# Designing a minibinder for a Pseudo-nitzschia cystatin domain

The target is a cystatin domain-containing protein from the diatom Pseudo-nitzschia, and the sequence used may represent just one domain of it.

Target sequence: MVITGGHSESKRVIPPQIQELANRIKPQLDERYGGGDDDDGDAGQGNSSNNFGGVVYEVLEYRQQVVAGMVYHFKIRFGEAVDDCLHVKVFQPLPHTGEGPTIMAHQRATLQDPLKIL

Starting binder, 92 residues: GVEEVFEEMERAPNSEMRRLFKKFQRAEVRELKRRFGKLVDARKFRRAYKGYYQAMMEHFEETGDTAQFVKNVRDAHEETVKFFERKRRAAQ

In silico complex, binder last:
């Protein structure tokens, strides 16, 4: 068993509660990747079109690190293109706070990119 | 108390850790209730932490790293105590 940076190795079997956690952060991702206006100047190429917001939103891999709370890294597919993929770093506070998970970092990726520690 | 359980966990073989971690969980709730009284609802606390503690144990079972596991449990416990201390101060 190899631990890199205190995180677990990537896991490809996704328990329901892990997918549920990723679903809870989706509104925050919607704010960053949603909207559907492709005319912002940086999205002029077809491969960079915004497919986020469709029916596809599936965790493919995750890693976790135990802190006072939990840090997760998710590899999420959101479309059919090879680059319809996100790596997302999420912090879940200790349960007593009643607080939900928040995004700490994110980046666009491809299906072939290994899940990165952000 | 909780400190005695931490010491037991630090010395224990991996095969005992699930039992000792349950012992810690019981000791933790008991000490939190004793120290913070009505601010602590034991049933609600156990229910809220069940998933988190399961994840901690699963991580330990993957790594086998006793020292890191005990550190993680101690750090989480210390943050929990700080939370209830702040809650008690706010209620005064």
């Amino acid at each position: 068993m190899v631990i890199t940076g205190g995180h677990s190795e990537s896991k490809r079997v996704i328990p329901p509660q892990i997918q549920e956690l990723a679903n809870r952060i989706k509104p925050q991702l919607d704010e960053r990747y949603g909207g559907g206006d492709d005319d912002d100047g940086d999205a002029g190429q077809g491969n960079s079109s915004n497919n986020f917001g469709g029916v596809v939103y599936e965790v493919l891999e995750y890693r976790q690190q135990v802190v006072a709370g939990m840090v997760y890294h998710f590899k999420i597919r959101f479309g059919e293109a090879v680059d319809d993929c996100l790596h997302v770093k999420v912090f879940q506070p200790l349960p007593h706070t009643g607080e939900g998970p928040t995004i700490m970092a994110h980046q666009r990726a491809t299906l072939q990119d290994p899940l990165k520690i952000l | 108390g909780v400190e005695e359980v931490f010491e037991e966990m630090e010395r224990a073989p991996n095969s005992e850790m699930r039992r000792l971690f349950k012992k810690f969980q019981r000791a933790e709730v008991r000490e939190l209730k004793r120290r913070f009284g009505k601010l602590v609802d034991a049933r609600k606390f156990r229910r809220a932490y069940k998933g988190y503690y399961q994840a901690m144990m699963e991580h330990f079972e993957e790594t086998g790293d006793t020292a890191q596991f005990v550190k993680n449990v101690r750090d989480a416990h210390e943050e929990t105590v700080k939370f209830f201390e702040r809650k008690r101060r706010a209620a005064q």

The site includes two stretches of the target: Q64 to Y72, where strands flank a loop of V67, A68 and G69, and L94 with the helical P95, H96 and T97. The target's I3 and K11 lie in loops at the site. All structures and outcomes here are computed predictions rather than measurements, and real binding may differ.

The starting binder meets this surface with its third and fourth helices. Every mutation is in the binder, and each trial is made on, and compared with, the best design so far.

## Trial 1: G64L

What happens when leucine replaces G64, a loop residue with no lasting target contact?

The calculation shows no real change, and the starting design stays. Leucine does not engage the target either, which probably explains the result.

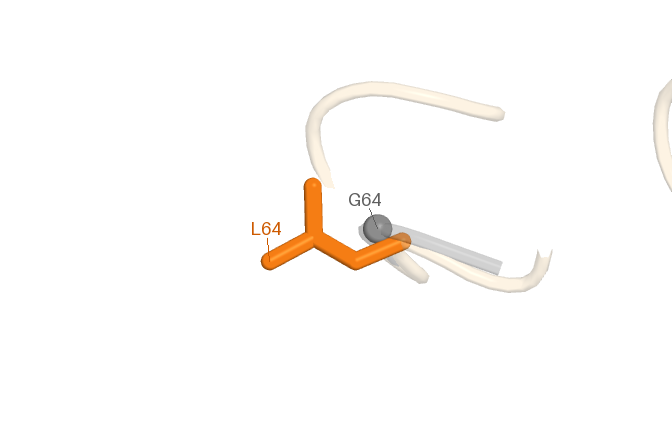
G64L, with the old residue in gray and the new in orange; target residues, blue in close-ups, are too distant to appear. Throughout, dashed lines are the polar contacts of just the one model drawn; the description keeps to bonds found in a majority of the models.

## Trial 2: V2I

Does it matter if V2, in helix 1 and off the interface, becomes isoleucine?

The prediction is essentially unchanged, so the mutation is not kept. The added methyl group finds no target partner.

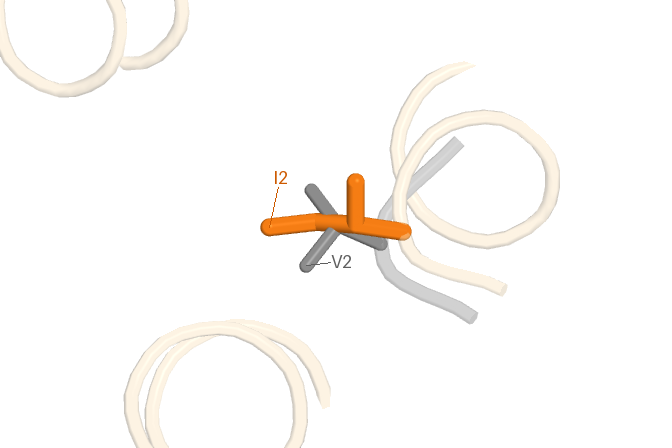
V2I, with no target residue near enough to draw.

## Trial 3: Y49F+Y52R+T63M+E79M

Binder Y49 lies against target P95 and H96 and hydrogen-bonds to the latter. Binder Y52 hydrogen-bonds to the target backbone at V67 and G69 and touches G69, M70, L94 and P95. What if they become phenylalanine and arginine, while methionines replace T63 and E79, which meet target I3 and A68?

The result is a predicted loss, and the set is dropped. The variant cannot be placed reliably, so its contacts are unknown. Removing both tyrosine hydroxyls may contribute.

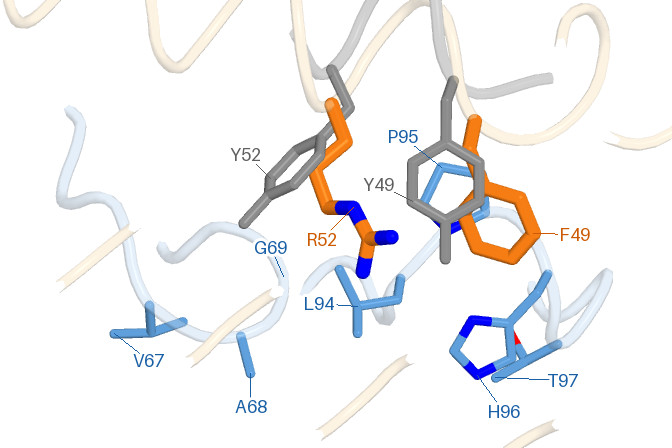
Y52R and Y49F overlaid on the earlier pose, near target V67 to G69 and L94 to T97.

## Trial 4: Y49F+A55F+E62M+E79R

How does Y49F fare alongside mutations of A55, which grazes target Q64 and M70, E62, which forms a salt bridge with target K11, and E79, beside target A68?

The calculation disfavors this combination, and it is discarded. Its binding geometry is uncertain. Phenylalanine cannot keep the hydrogen bond to target H96, nor methionine the salt bridge, but neither effect is isolated.

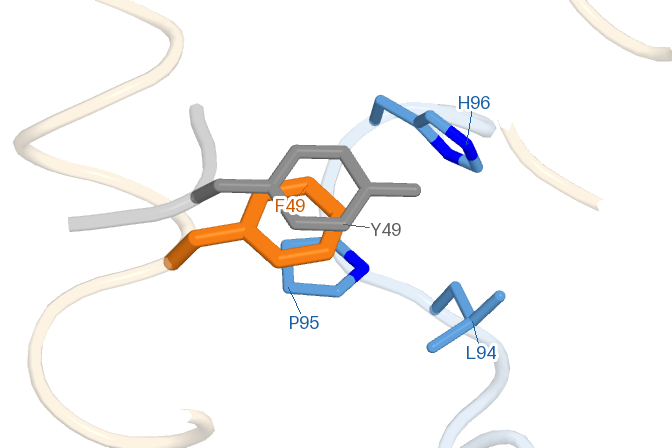
Y49F beside target L94, P95 and H96.

## Trial 5: Y49V+E62Y+T80W+F83Q

Binder Y49 and F83 both rest against target H96, while T80 brushes target L94 and H96. What comes of mutating all three along with the salt-bridging E62?

A large predicted loss follows, leaving the starting design in place. No dependable complex emerges. Changing three neighbors of target H96 at once may spoil the fit around its ring.

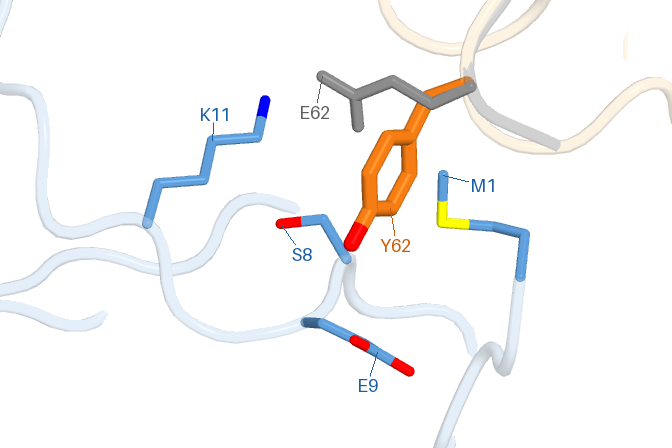
E62Y overlaid on the earlier pose, with target M1, S8, E9 and K11.

## Trial 6: Y49F+M56F+T63I+T80R

What if Y49F is joined by mutations of M56, which contacts target V66, T63, which contacts target I3, and T80, at the edge of target L94 and H96?

This set is strongly disfavored and is not kept. Its placement is too uncertain to read contacts from. A rigid ring at 56 or a long, charged side chain at 80 could crowd the interface.

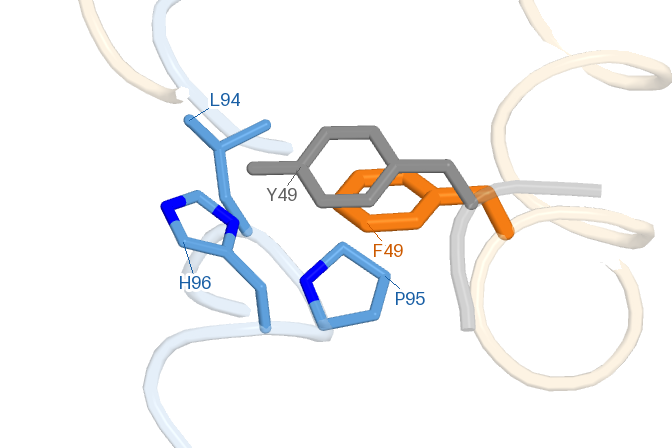
Y49F with target L94, P95 and H96 alongside.

## Trial 7: M17I

M17, in helix 2, has no persistent target contact. Does isoleucine there make a difference?

Neither a gain nor a loss is predicted, and methionine stays. Isoleucine also remains off the interface, and the helix apparently tolerates it.

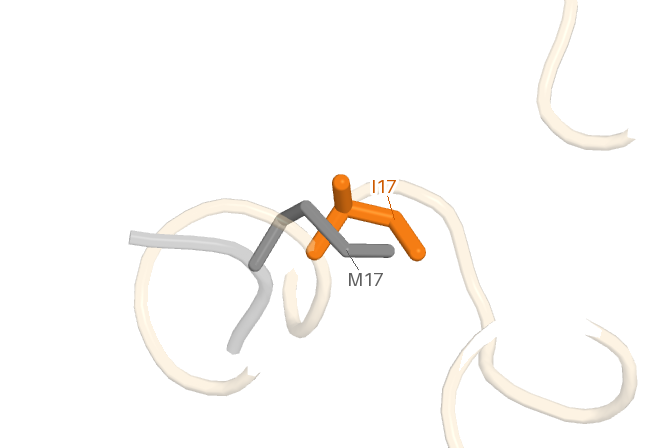
M17I, with no target residue within drawing range.

## Trial 8: Y52F

Binder Y52 hydrogen-bonds to the target backbone at V67 and G69 and sits among target M70, L94 and P95. What happens when only its hydroxyl is removed?

The mutation gives a predicted loss, so tyrosine stays. The variant has no trustworthy position on the target. Since phenylalanine preserves the ring, the hydroxyl's hydrogen bonds probably help anchor the binder. A loop with nonpolar side chains offers such bonds only through its backbone.

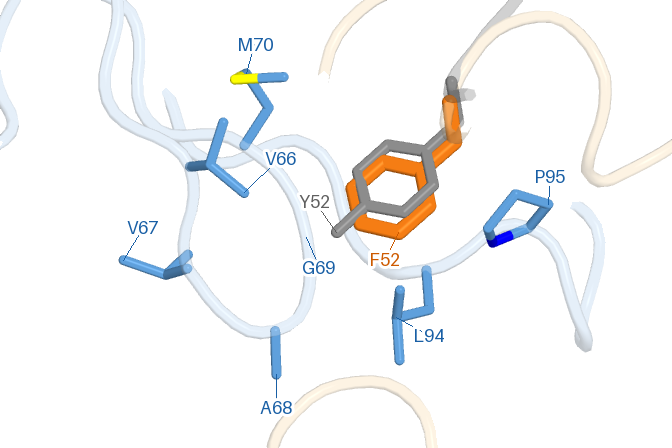
Y52F among target V66 to M70, L94 and P95.

## Trial 9: T80Y

How does tyrosine do in place of T80, a helix 4 residue in light contact with target L94 and H96?

It is disfavored by the calculation, and threonine is retained. The new contacts cannot be established, but there may be too little room here for a large ring.

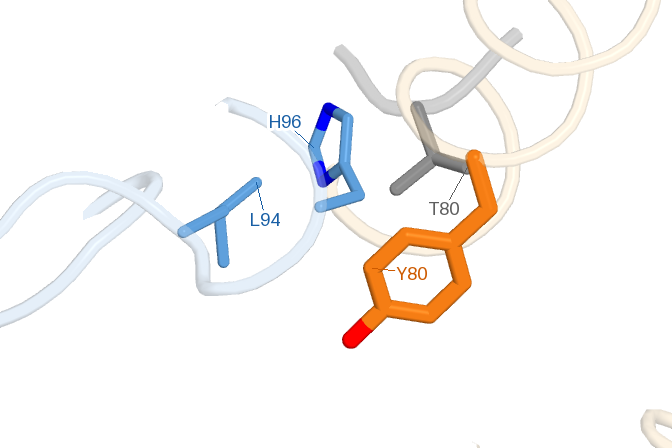
T80Y next to target L94 and H96.

## Trial 10: A48M+E62Y+N72R+F83Q

Binder A48 skims target P95, E62 pairs with target K11, and N72 and F83 touch target V66 and H96, respectively. What does replacing all four do?

The predicted loss is large, and the starting design remains the best so far. With no reliable arrangement to inspect, the cause is unclear. Added bulk at 48 and 72, the lost charge at 62 and the missing ring at 83 are all candidates.

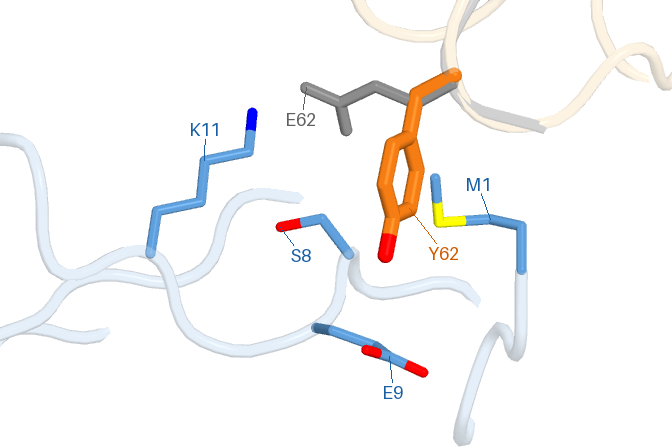
E62Y superimposed on the earlier pose, near target M1, S8, E9 and K11.

## Trial 11: A48V+Y52N+D75F+A76E

Binder A48 lightly touches target P95, D75 target A68, and A76 target A68 and L94. What if they change while the backbone-binding Y52 becomes asparagine?

The calculation strongly disfavors the set, which is dropped. The complex is poorly defined. Asparagine may be too short to reach tyrosine's partners, and glutamate at 76 would bring a charge beside nonpolar target residues.

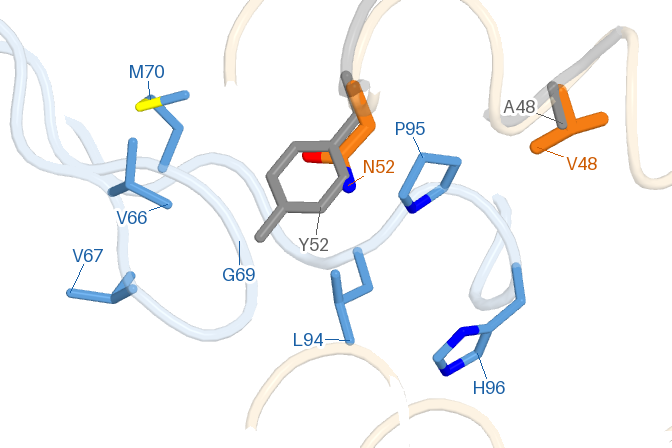
Y52N and A48V overlaid on the earlier pose, with target V66, V67, G69, M70 and L94 to H96.

## Trial 12: Y49N

What happens when Y49 in helix 3, which touches target P95 and hydrogen-bonds to target H96, becomes asparagine on its own?

This brings a large predicted gain, and Y49N is carried forward in the best design so far. N49 touches target H96 without the hydrogen bond. Binder F45 now reaches that histidine too, and binder A48 settles against both it and target P95. A smaller polar side chain seems to let this part of the helix fit more closely. Valine is small too, but its accompanying mutations in trial 5 obscure its effect.

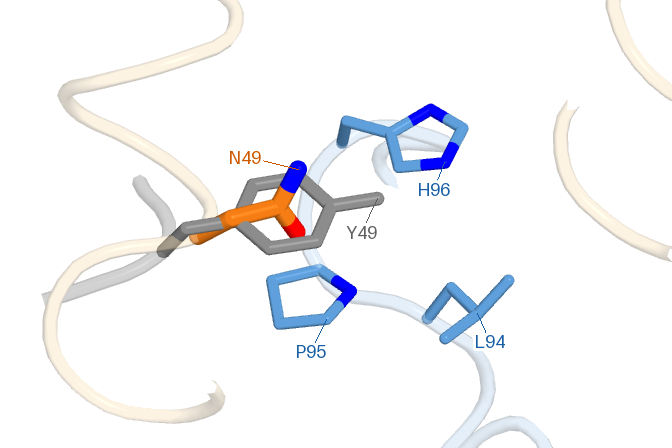
Y49N facing target L94, P95 and H96.

## Trial 13: G51E+D75N+A76L+F83Y

Binder G51 has no stable target contact, D75 and A76 graze target A68, A76 also grazes target L94, and F83 now meets target H96 and T97. How does mutating these four turn out?

There is a predicted loss, and none is kept. E51 reaches target Q17, N75 brushes target V67 and A68, L76 rests on target L94, and Y83 keeps the old partners. Target H96 gains a hydrogen bond from binder N49 but loses one that binder T80 makes in the best design so far. The added contacts do not explain the loss, though that exchange may matter.

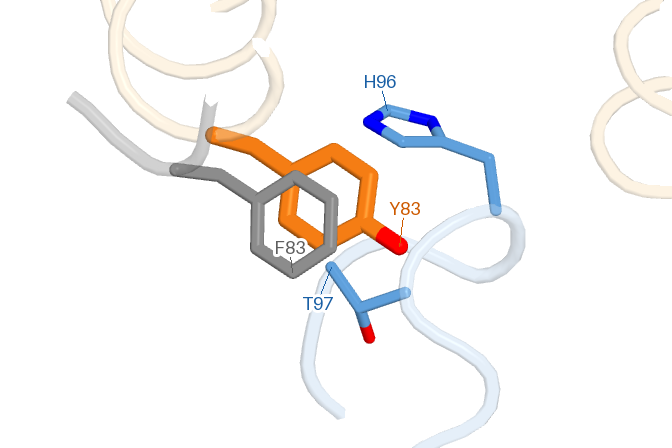
F83Y beside target H96 and T97.

## Trial 14: F45W+A48G+A76V+F84N

Binder F45 and A48 lie against target H96, with A48 also on target P95. What if they change together with A76 and F84, which make glancing contacts with target A68 and L94, and with target H96, respectively?

The variant is heavily disfavored and set aside. W45 still meets target H96 and V76 contacts target L94, but G48 only skims target P95 and N84 has no steady partner. Binder N49 loses its contact with the histidine, and T80 its hydrogen bond. A looser fit around H96 is a plausible cause, perhaps because glycine removes a methyl group and tends to weaken helices.

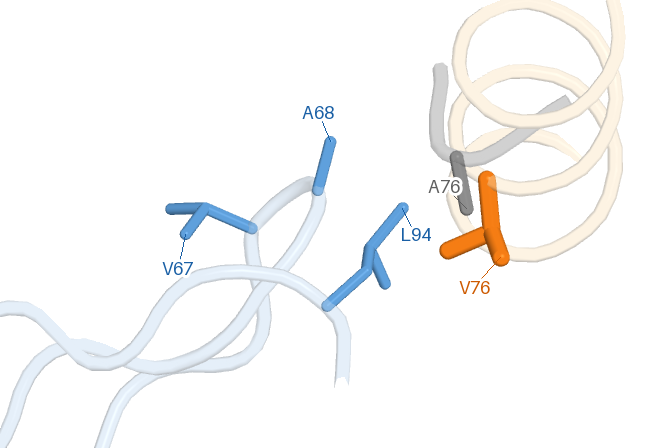
A76V near target V67, A68 and L94.

## Trial 15: V2I+N49D+A55K+H59A

Binder V2 is off the interface, N49 touches target H96, A55 grazes target M70, and H59 leans on target V66. What follows when all four are mutated?

The calculation favors this set, which becomes the best design so far. D49 touches target H96 and hydrogen-bonds to both its backbone and its side chain. K55 lies along target M70, A59 only brushes target V66, and I2 has no steady contact. Binder A48 loses its contact with target P95, and T80 its hydrogen bond to target H96.

Aspartate is a good acceptor for backbone and histidine NH groups, and lysine's hydrocarbon stem suits methionine. Either could drive the gain, but they are not tested separately.

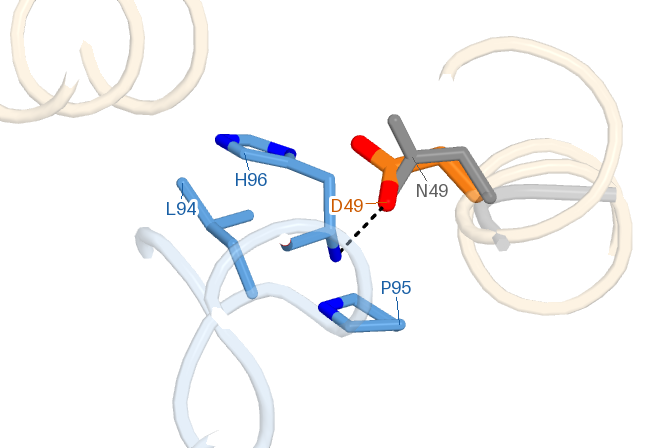
N49D with target L94, P95 and H96.

## Trial 16: M56L+D65Q+N72S+E79Q

Binder M56 and N72 both contact target V66, E79 contacts target A68, and the loop residue D65 has no regular partner. What does changing them do?

A large loss is predicted, and the set is rejected. L56 still meets target V66, Q65 remains free, and S72 only grazes target V66 to A68. Q79 hydrogen-bonds to the target backbone at A68 and L94, and both it and binder A76 touch L94. Binder Y52 gains contact with target V67 and A68 but loses its hydrogen bond to target G69. Disturbing that tyrosine may outweigh the new bonds, which would agree with Y52F.

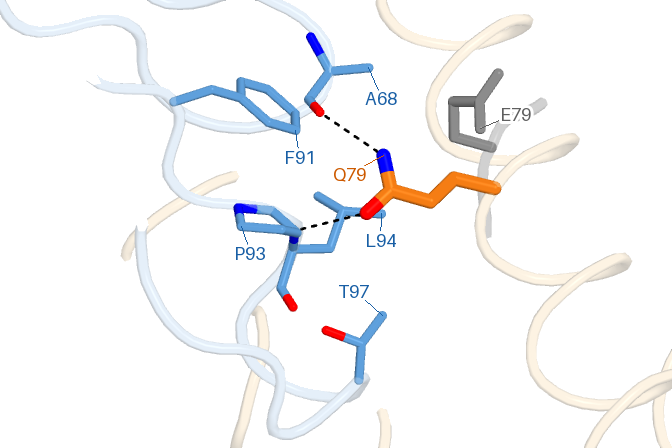
E79Q among target A68, F91, P93, L94 and T97.

## The resulting design: V2I+Y49D+A55K+H59A

The overall best comes from trial 15. It shows a large predicted gain over the start, and its interface is modelled with confidence.

Final sequence: GIEEVFEEMERAPNSEMRRLFKKFQRAEVRELKRRFGKLVDARKFRRADKGYYQKMMEAFEETGDTAQFVKNVRDAHEETVKFFERKRRAAQ

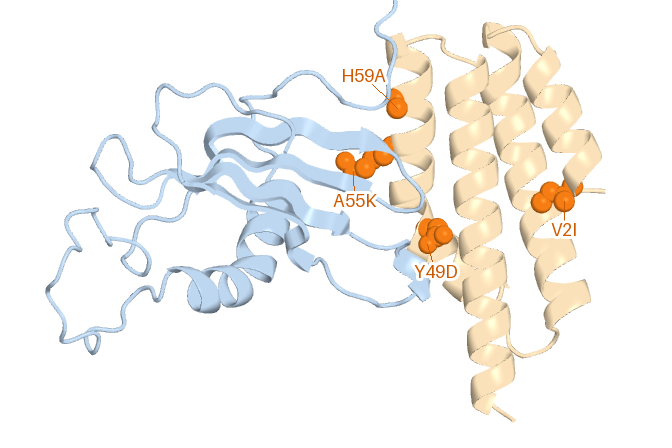
The final complex, with the target pale blue, the binder pale orange and side chains that differ from the start as orange spheres.

## What does this target want from a binder?

The predictions favor tyrosine at binder position 52, with its hydroxyl bonded to the target backbone at V67 and G69 and its ring among target V66, L94 and P95. They also favor a short polar residue at 49, facing target H96. Asparagine gives a large predicted gain alone, and aspartate belongs to the best combination. Binder F45, A48, T80 and F83 complete the histidine's surroundings.

Elsewhere, binder M56 and N72 cover target V66, while binder K55, T63 and E79 meet target M70, I3 and A68, respectively. None of these is tested alone. Single mutations at binder positions 2, 17 and 64, away from the interface, make little difference.

The clearest things to avoid are removing the hydroxyl at 52 and placing a bulky tyrosine at 80. Combinations that enlarge A76 or thin the contacts around target H96 are also disfavored, although no one mutation can be blamed. Extra contacts do not ensure a predicted gain, especially when those of binder Y52 or target H96 are disturbed.